# Interface substitutions in a minibinder against Pectobacterium type 4 pilus major pilin

The target is the type 4 pilus major pilin from Pectobacterium.

Target sequence: MKLMKRGLIDTTDTSISTGMRYFGLGMVGAAALLAYYMFFSVSASQAMSTLISAARSGYTYGVGYSGNMVPALIKSKQVAKVFKVDGDKIYNNDGGEVTVVGNGFGFIATTNNVSESTCTKMSPQLSLNDVKSVSINGKSFTSTISETDSAASCNAGRTNTIVVTTNS

Starting minibinder sequence: MKEVIRLAEEALEKARKGEREEAGQLMAKVSPIVYSEYEELYQPLAKFQYAHNLQLPSKESEKAIEEILRIARKLQ

The two are predicted to dock like this:
């Protein structure tokens, strides 16, 4: 009763209302950050895998894999939103260029200048796709890449090049 | 273009000596330069990457690097 008698009407109500406002603003801010993260938090490997799958659909239309496939992928709107599209070029979230170059029965998908953390996480996941080979900075893998292998192969800084080779 | 030629020449030397991983490391540095600036080199670089990634005999990788150098010197 002491709290209700002394200040519940005057200060406690005001204090509770003010605390609820700050708590509400904090919750709205946290929800906005979560929504931003969820909207733009497409993993680099998922974006690359989607791009690889999209490139394969070009062969289905009776067009073989030849030349620079990036302009066609952009025009057909098959580039994930986490990639930055600038003209006929695609850039990953680390600022490196992403390319897809046809080679007859398959294609070469490359992501350049990736960070060490992205390289370490992405390379094992890309090796799980239906691809022939993945290389990290010129070290080729024809089977599944472990996180130990990628950690040993990825370099510090935004200097990593990951190349995915397909034959279909 | 000078940097592409320098790296590819060193990579070719390493490949001819059987230093496959060193050649691969050098050509991995060529990749961002070629793909950002020199579309004429896309196809021979893709041939290198195919041969190298699939661990084909060194001659296949060497042929691709030699083609990169031939075109690069012509364009220089």
């Amino acid at each position: 009763m002491k709290l209700m008698k002394r200040g519940l009407i005057d200060t406690t109500d005001t204090s509770i209302s003010t605390g609820m406002r700050y708590f509400g603003l904090g919750m709205v801010g946290a929800a906005a950050l979560l929504a931003y993260y969820m909207f733009f938090s497409v993993s680099a490997s998922q974006a690359m895998s989607t791009l690889i799958s999209a490139a394969r659909s070009g062969y289905t239309y009776g067009v073989g894999y030849s030349g620079n496939m990036v302009p066609a992928l952009i025009k057909s709107k098959q580039v994930a939103k986490v990639f930055k599209v600038d003209g006929d070029k695609i850039y990953n979230n680390d600022g490196g260029e992403v390319t897809v170059v046809g080679n007859g029965f398959g294609f070469i998908a490359t992501t350049n200048n990736v960070s060490e953390s992205t390289c370490t996480k992405m390379s094992p996941q890309l090796s799980l796709n239906d691809v022939k080979s993945v290389s990290i900075n010129g070290k080729s893998f024809t089977s599944t890449i472990s996180e130990t292998d990628s950690a040993a192969s990825c370099n510090a800084g935004r200097t990593n090049t990951i190349v995915v080779t397909t034959n279909s | 273009m000078k940097e592409v030629i320098r790296l590819a020449e060193e990579a070719l030397e390493k490949a001819r000596k059987g230093e496959r991983e060193e050649a691969g490391q050098l050509m991995a540095k060529v990749s961002p330069i070629v793909y950002s600036e020199y579309e004429e080199l896309y196809q021979p670089l893709a041939k290198f990457q195919y041969a190298h990634n699939l661990q084909l005999p060194s001659k296949e990788s060497e042929k691709a690097i030699e083609e990169i150098l031939r075109i690069a010197r012509k364009l220089q």

However plausible they seem, all structures and binding effects described here are computed predictions, not measurements.

## The early part of helix 3

The first mutant, Y42V, gives a large predicted loss against the starting design. In binder helix 3, Y42 rests against target N68 and V101, whereas the valine mutant cannot be placed on the target with confidence. A short, branched side chain probably cannot span the surface that the ring covers. The starting design remains the template, the best design so far and the basis of the next mutant.

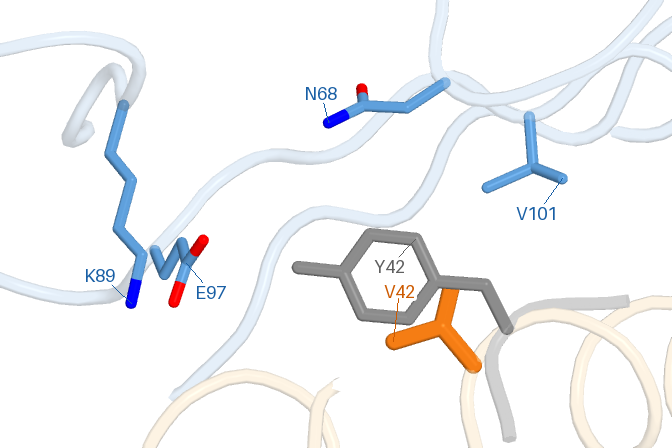
Y42V is shown near target N68, K89, E97 and V101, with the old side chain gray, the new one orange and target residues blue. In every panel, a dashed line is a polar contact in that particular model; the description keeps to bonds found in a majority of the models.

## Helix 2 and the target surface around N137

A28T/K47S leaves predicted binding essentially unchanged. In helix 2, A28 touches target N137 and makes a backbone hydrogen bond to target T161; threonine lies against both without that bond. Binder position 47 only grazes target N103, as either lysine or serine. Contacts elsewhere are both made and broken, and neither substitution is kept.

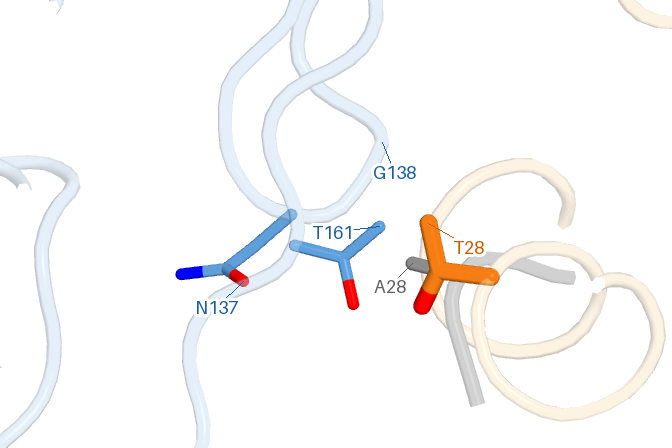
A28T is shown with target N137, G138 and T161.

With A28M, the result is a predicted loss. Methionine reaches target N137, G138 and V163, but the backbone hydrogen bond to target T161 disappears. The longer side chain may hinder the close approach of the helix, and the template keeps alanine.

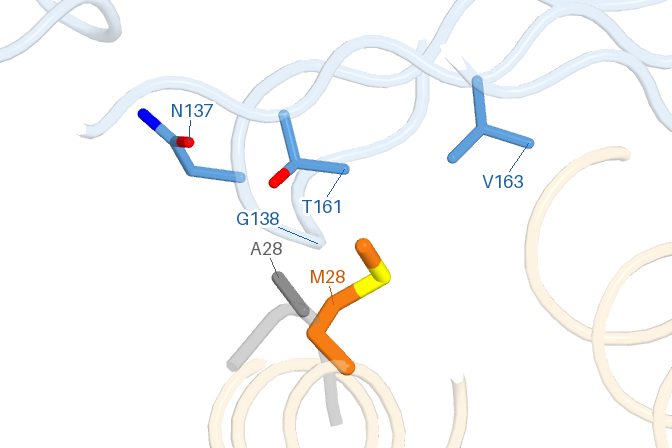
A28M is shown beside target N137, G138, T161 and V163.

A28L also brings a predicted loss and is discarded. Leucine meets target N137, G138 and T161 without the backbone hydrogen bond, and binder P32, Y35 and S36 each lose a contact farther along the helix. Together with the threonine and methionine mutants, this suggests that the site has room for only a modest side chain.

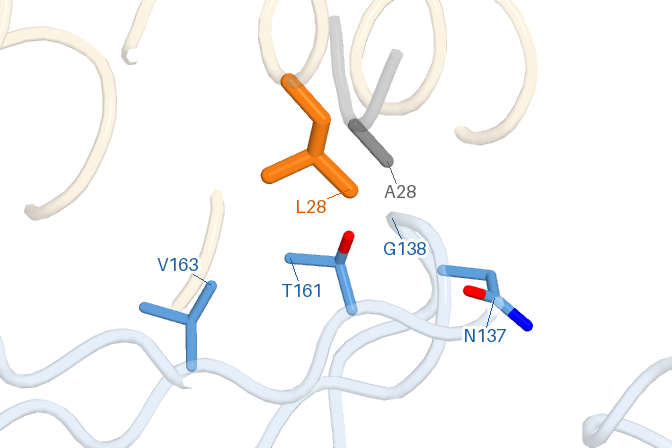
A28L is shown among target N137, G138, T161 and V163.

Substituting E21M produces a large predicted loss. Binder E21 lies against target K139, and the mutant has no reliable modelled placement. Neutral methionine may forfeit a favorable attraction between glutamate and lysine, so E21 stays.

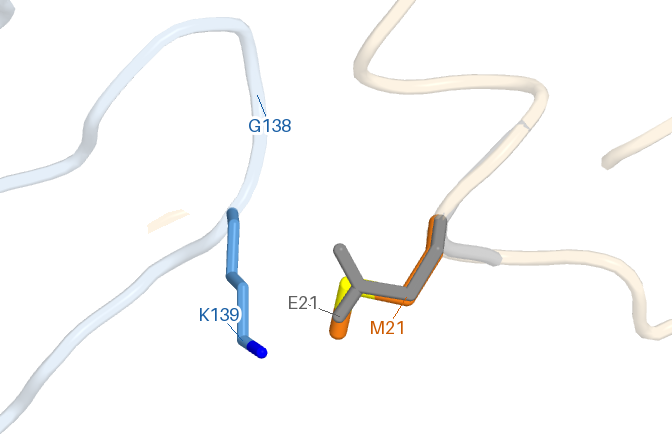
E21M is laid onto the template's pose near target G138 and K139.

## Helix 3 against the target's strands

Q49H yields a predicted gain and becomes the template. Like glutamine, histidine sits on target I108 and V163. Elsewhere, binder L54 picks up target T165, while binder Q55 loses its hydrogen bond to target S140. A flat, less flexible ring may fit the two hydrophobic side chains better, although the unchanged partners leave the cause uncertain.

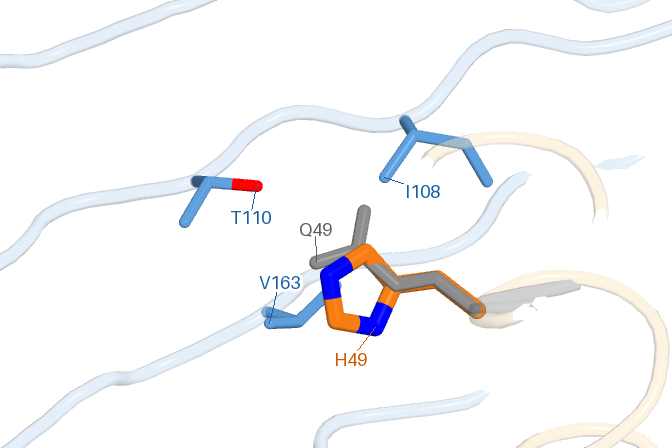
Q49H is shown with target I108, T110 and V163.

For A46E, a large loss is predicted. Binder A46 nestles against target V101 and I108, and no dependable complex emerges with glutamate. Burying a larger, charged group against these nonpolar residues is likely costly, and alanine is retained.

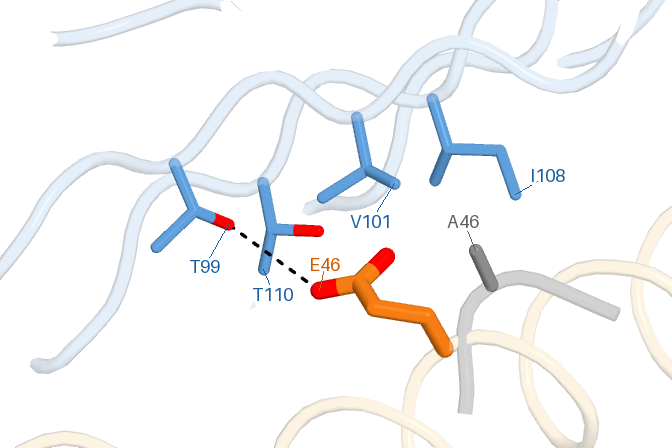
A46E is shown facing target T99, V101, I108 and T110.

H49W makes no appreciable difference to predicted binding. Tryptophan keeps the contacts with target I108 and V163 and extends to target G138. Binder N53 and Q55 gain hydrogen bonds, but binder S31 loses its bond to target N112. The site appears to accept a larger ring without net benefit, and H49 stays in the template.

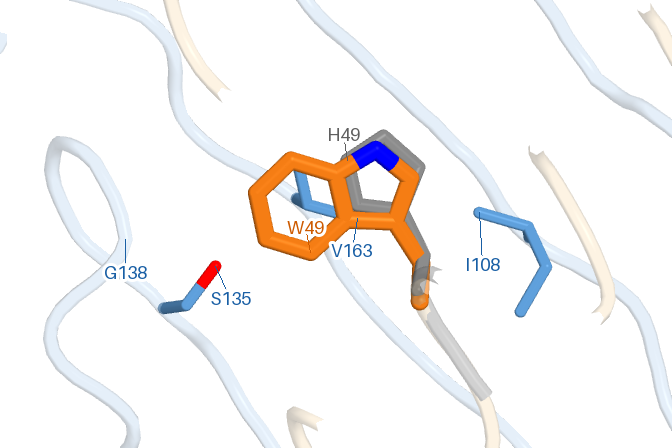
H49W is shown near target I108, S135, G138 and V163.

H52T leads to a predicted loss. Binder H52 hydrogen-bonds to the backbone of target G138, whereas threonine makes no lasting contact, presumably because it is too short. Binder N53 also loses its bond to target S135, although binder Y50 gains contact with target T165. Histidine is retained.

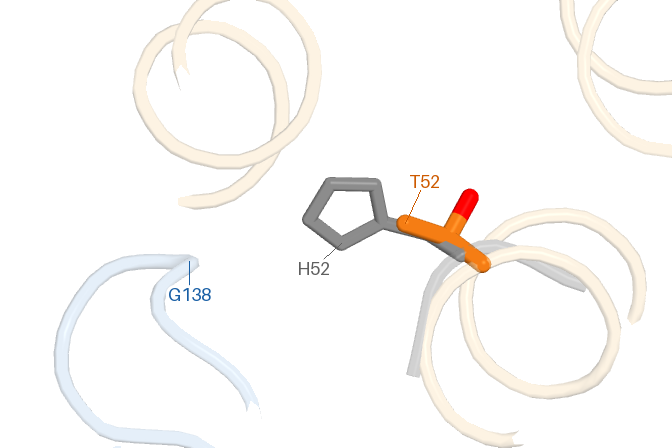
H52T is shown beside target G138.

## The contact face of helix 2

The double mutant A28T/P32Y shows a large predicted loss and is dropped. In the template, A28 meets target N137 and T161, and P32 rests on target N112; the mutant cannot be positioned reliably. Because A28T is tolerated alongside K47S, the bulky tyrosine is the likelier cause, though it is not tested alone.

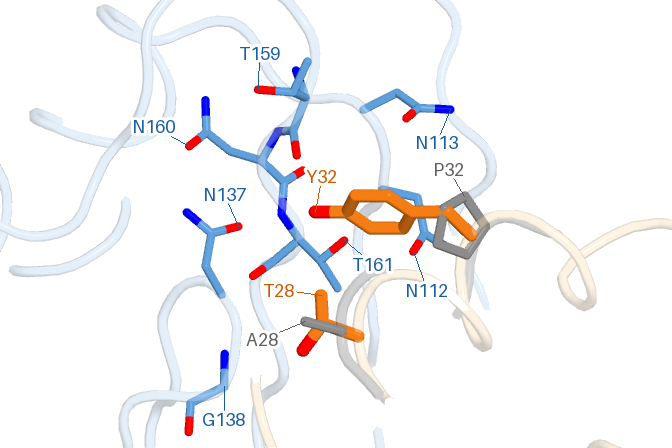
A28T/P32Y is laid onto the template's pose near target N112, N113, N137 and T161.

Y35S gives a predicted gain and is carried forward. Tyrosine lies on target T99 and T110, while serine instead touches target E97 and hydrogen-bonds to target N112. The backbone bond to target K89 persists, and binder Y42 now reaches target T99. A small hydroxyl side chain seems to suit this polar patch and may leave more room for the Y42 ring.

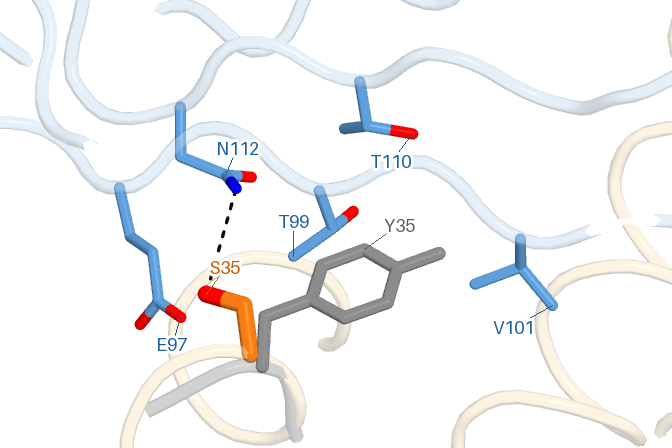
Y35S is shown with target E97, T99, T110 and N112.

Adding Q25Y/A28S brings a further predicted gain. Binder Q25 only brushes target N137 and G138, whereas tyrosine settles against target N137. Binder S28 keeps alanine's contact with target N137 and its backbone bond to target T161, and now also packs against that threonine. Binder K29 gains a hydrogen bond to the backbone of target T159. Serine fits the apparent size limit at position 28, but the two contributions cannot be separated. Both substitutions enter the template.

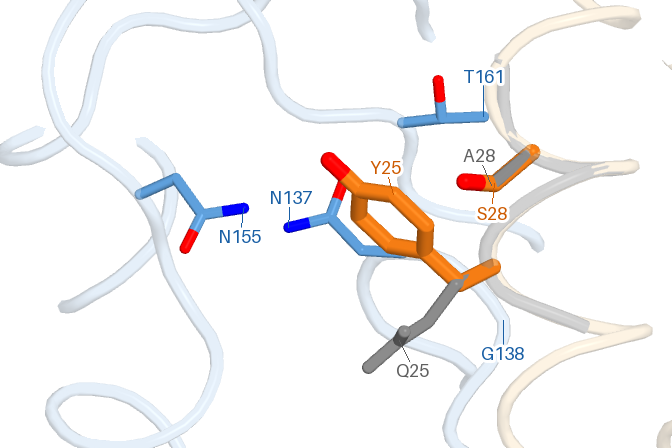
Q25Y/A28S is shown among target N137, G138, N155 and T161.

## Polar contacts across both helices

E21L/Q43A incurs a large predicted loss, with no trustworthy bound arrangement. In this template, E21 only skims target K139, while Q43 hydrogen-bonds to the backbone of target G102, which an alanine side chain cannot do. The result resembles that of E21M, but either substitution could be responsible, and neither is kept.

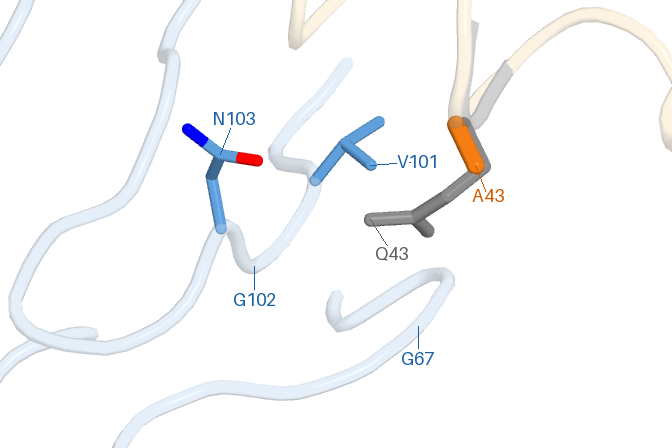
Q43A is laid onto the template's pose near target G67, V101, G102 and N103.

For S31Y/E39T, the predicted loss is again large. Tyrosine trades the hydrogen bond from binder S31 to target N112 for bonding and packing with target T110. Threonine loses the bond from binder E39 to target N68 and finds no stable partner, and binder H49 slips off target I108. Added bulk at one position and lost reach at the other may both contribute. The template is unchanged.

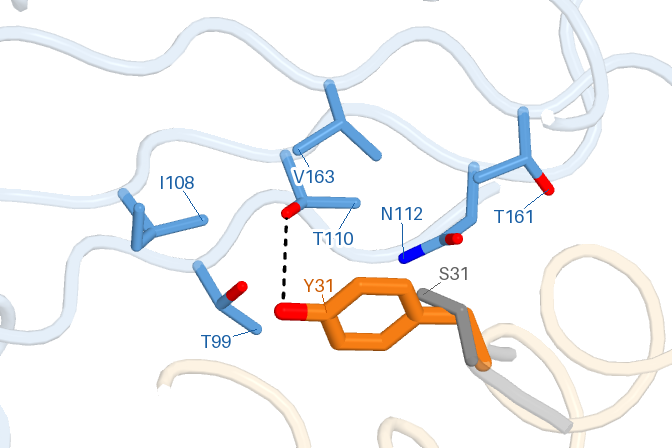
S31Y is shown with target T99, I108, T110 and N112.

## The far end of helix 3

N53H results in a predicted loss and is not adopted. Binder N53 hydrogen-bonds to target S135 and makes backbone bonds to target S133 and S140. Histidine bonds to target S135 and S140 and touches target G138 and V163, but gives up target S133. Binder H52 also loses its bond to target G138, and binder S28 its packing against target T161, suggesting that the ring disturbs the wider fit.

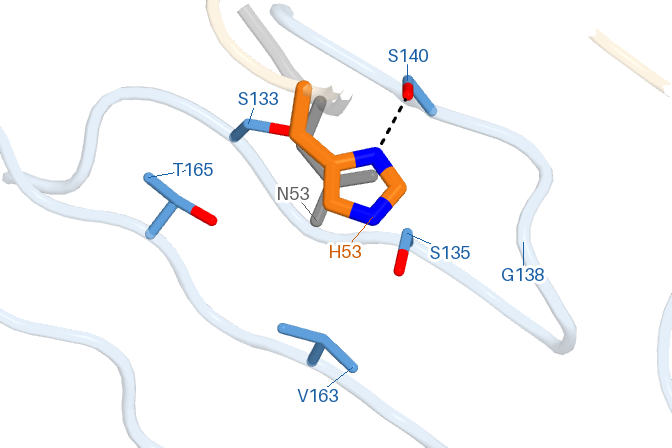
N53H is shown near target S133, S135, G138 and S140.

At the same position, N53L causes a large predicted loss. Leucine keeps the backbone bond to target S133 and lies across target S133 to S135 and V163 to T165, but the bonds to target S135 and S140 vanish. Broader packing apparently cannot replace hydrogen bonding within this serine cluster, and N53 stays.

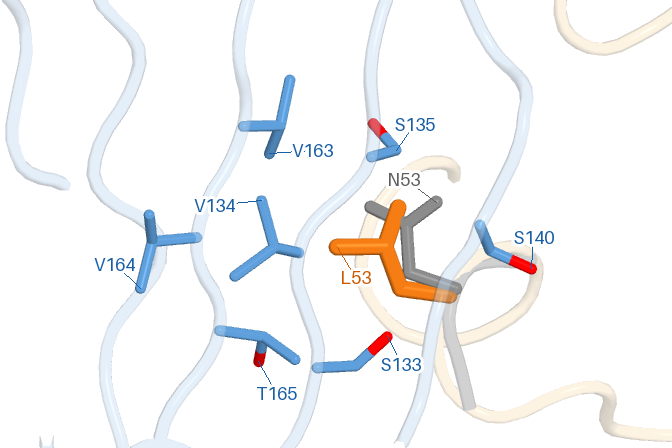
N53L is shown with target S133, S135, S140, V163 and T165.

## Helix 3 beside target N68

Y42H carries a predicted loss and is set aside. Tyrosine covers target N68, T99 and V101, whereas histidine scarcely reaches the latter two, and binder E39 loses its bond to target N68. As with valine, the smaller side chain seems unable to fill this site.

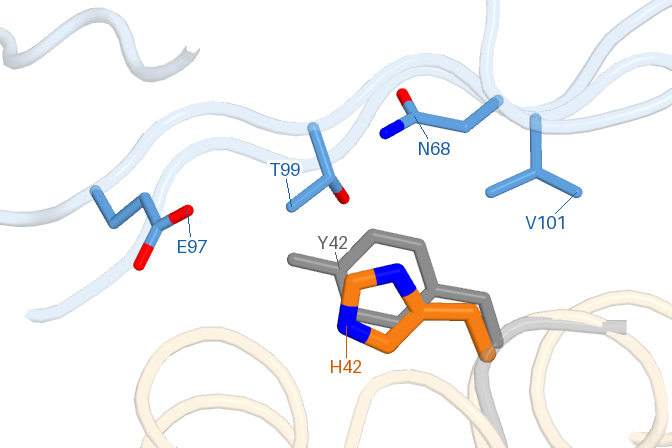
Y42H is shown beside target N68, E97, T99 and V101.

With E39H, a loss is likewise predicted. Glutamate hydrogen-bonds to target N68, but histidine holds no consistent contact, and binder Y42 loses target T99. Binder positions 39 and 42 may therefore support each other, and the template keeps E39.

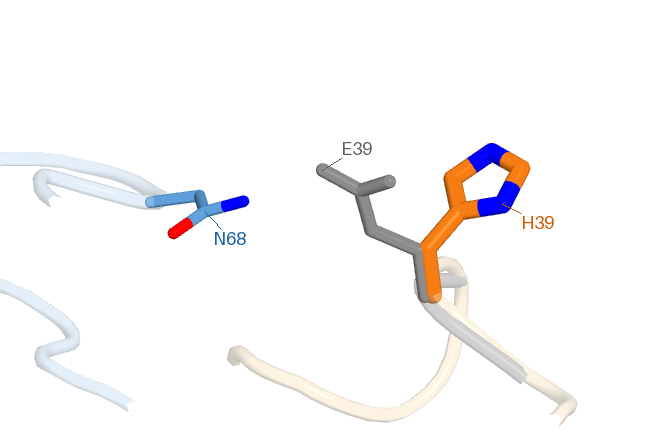
E39H is shown next to target N68.

## The whole interface

The best design carries Q25Y/A28S/Y35S/Q49H. It shows a large predicted gain over the starting design, and its interface is modelled with confidence.

Final sequence: MKEVIRLAEEALEKARKGEREEAGYLMSKVSPIVSSEYEELYQPLAKFHYAHNLQLPSKESEKAIEEILRIARKLQ

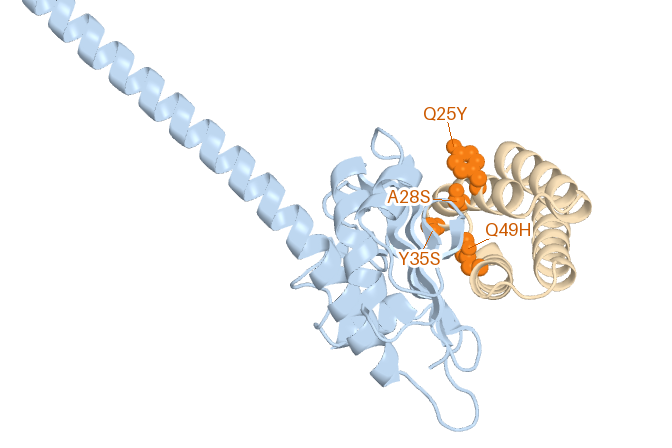
The final complex is shown with the target pale blue, the binder pale orange and the side chains that differ from the start as orange spheres.

On binder helix 3, the predictions favor covering target V101, I108 and V163 with tyrosine at position 42, a small nonpolar residue at 46 and a ring at 49, where histidine suffices. Around these, they favor polar side chains long enough to reach their partners: E39 for target N68, H52 for the backbone of target G138, N53 for the target's serine cluster and, less certainly, Q43 for the backbone of target G102.

On binder helix 2, the predictions favor small residues at 28 and 35, with serine at 35 bonding to target N112. Y25 is supported only in combination with S28, and the case for keeping S31 and P32 also rests on double mutants. They argue against long hydrophobic side chains at binder positions 21 and 28, glutamate at 46, smaller residues at 42, and exchanging the hydrogen bonds of N53 for nonpolar contact.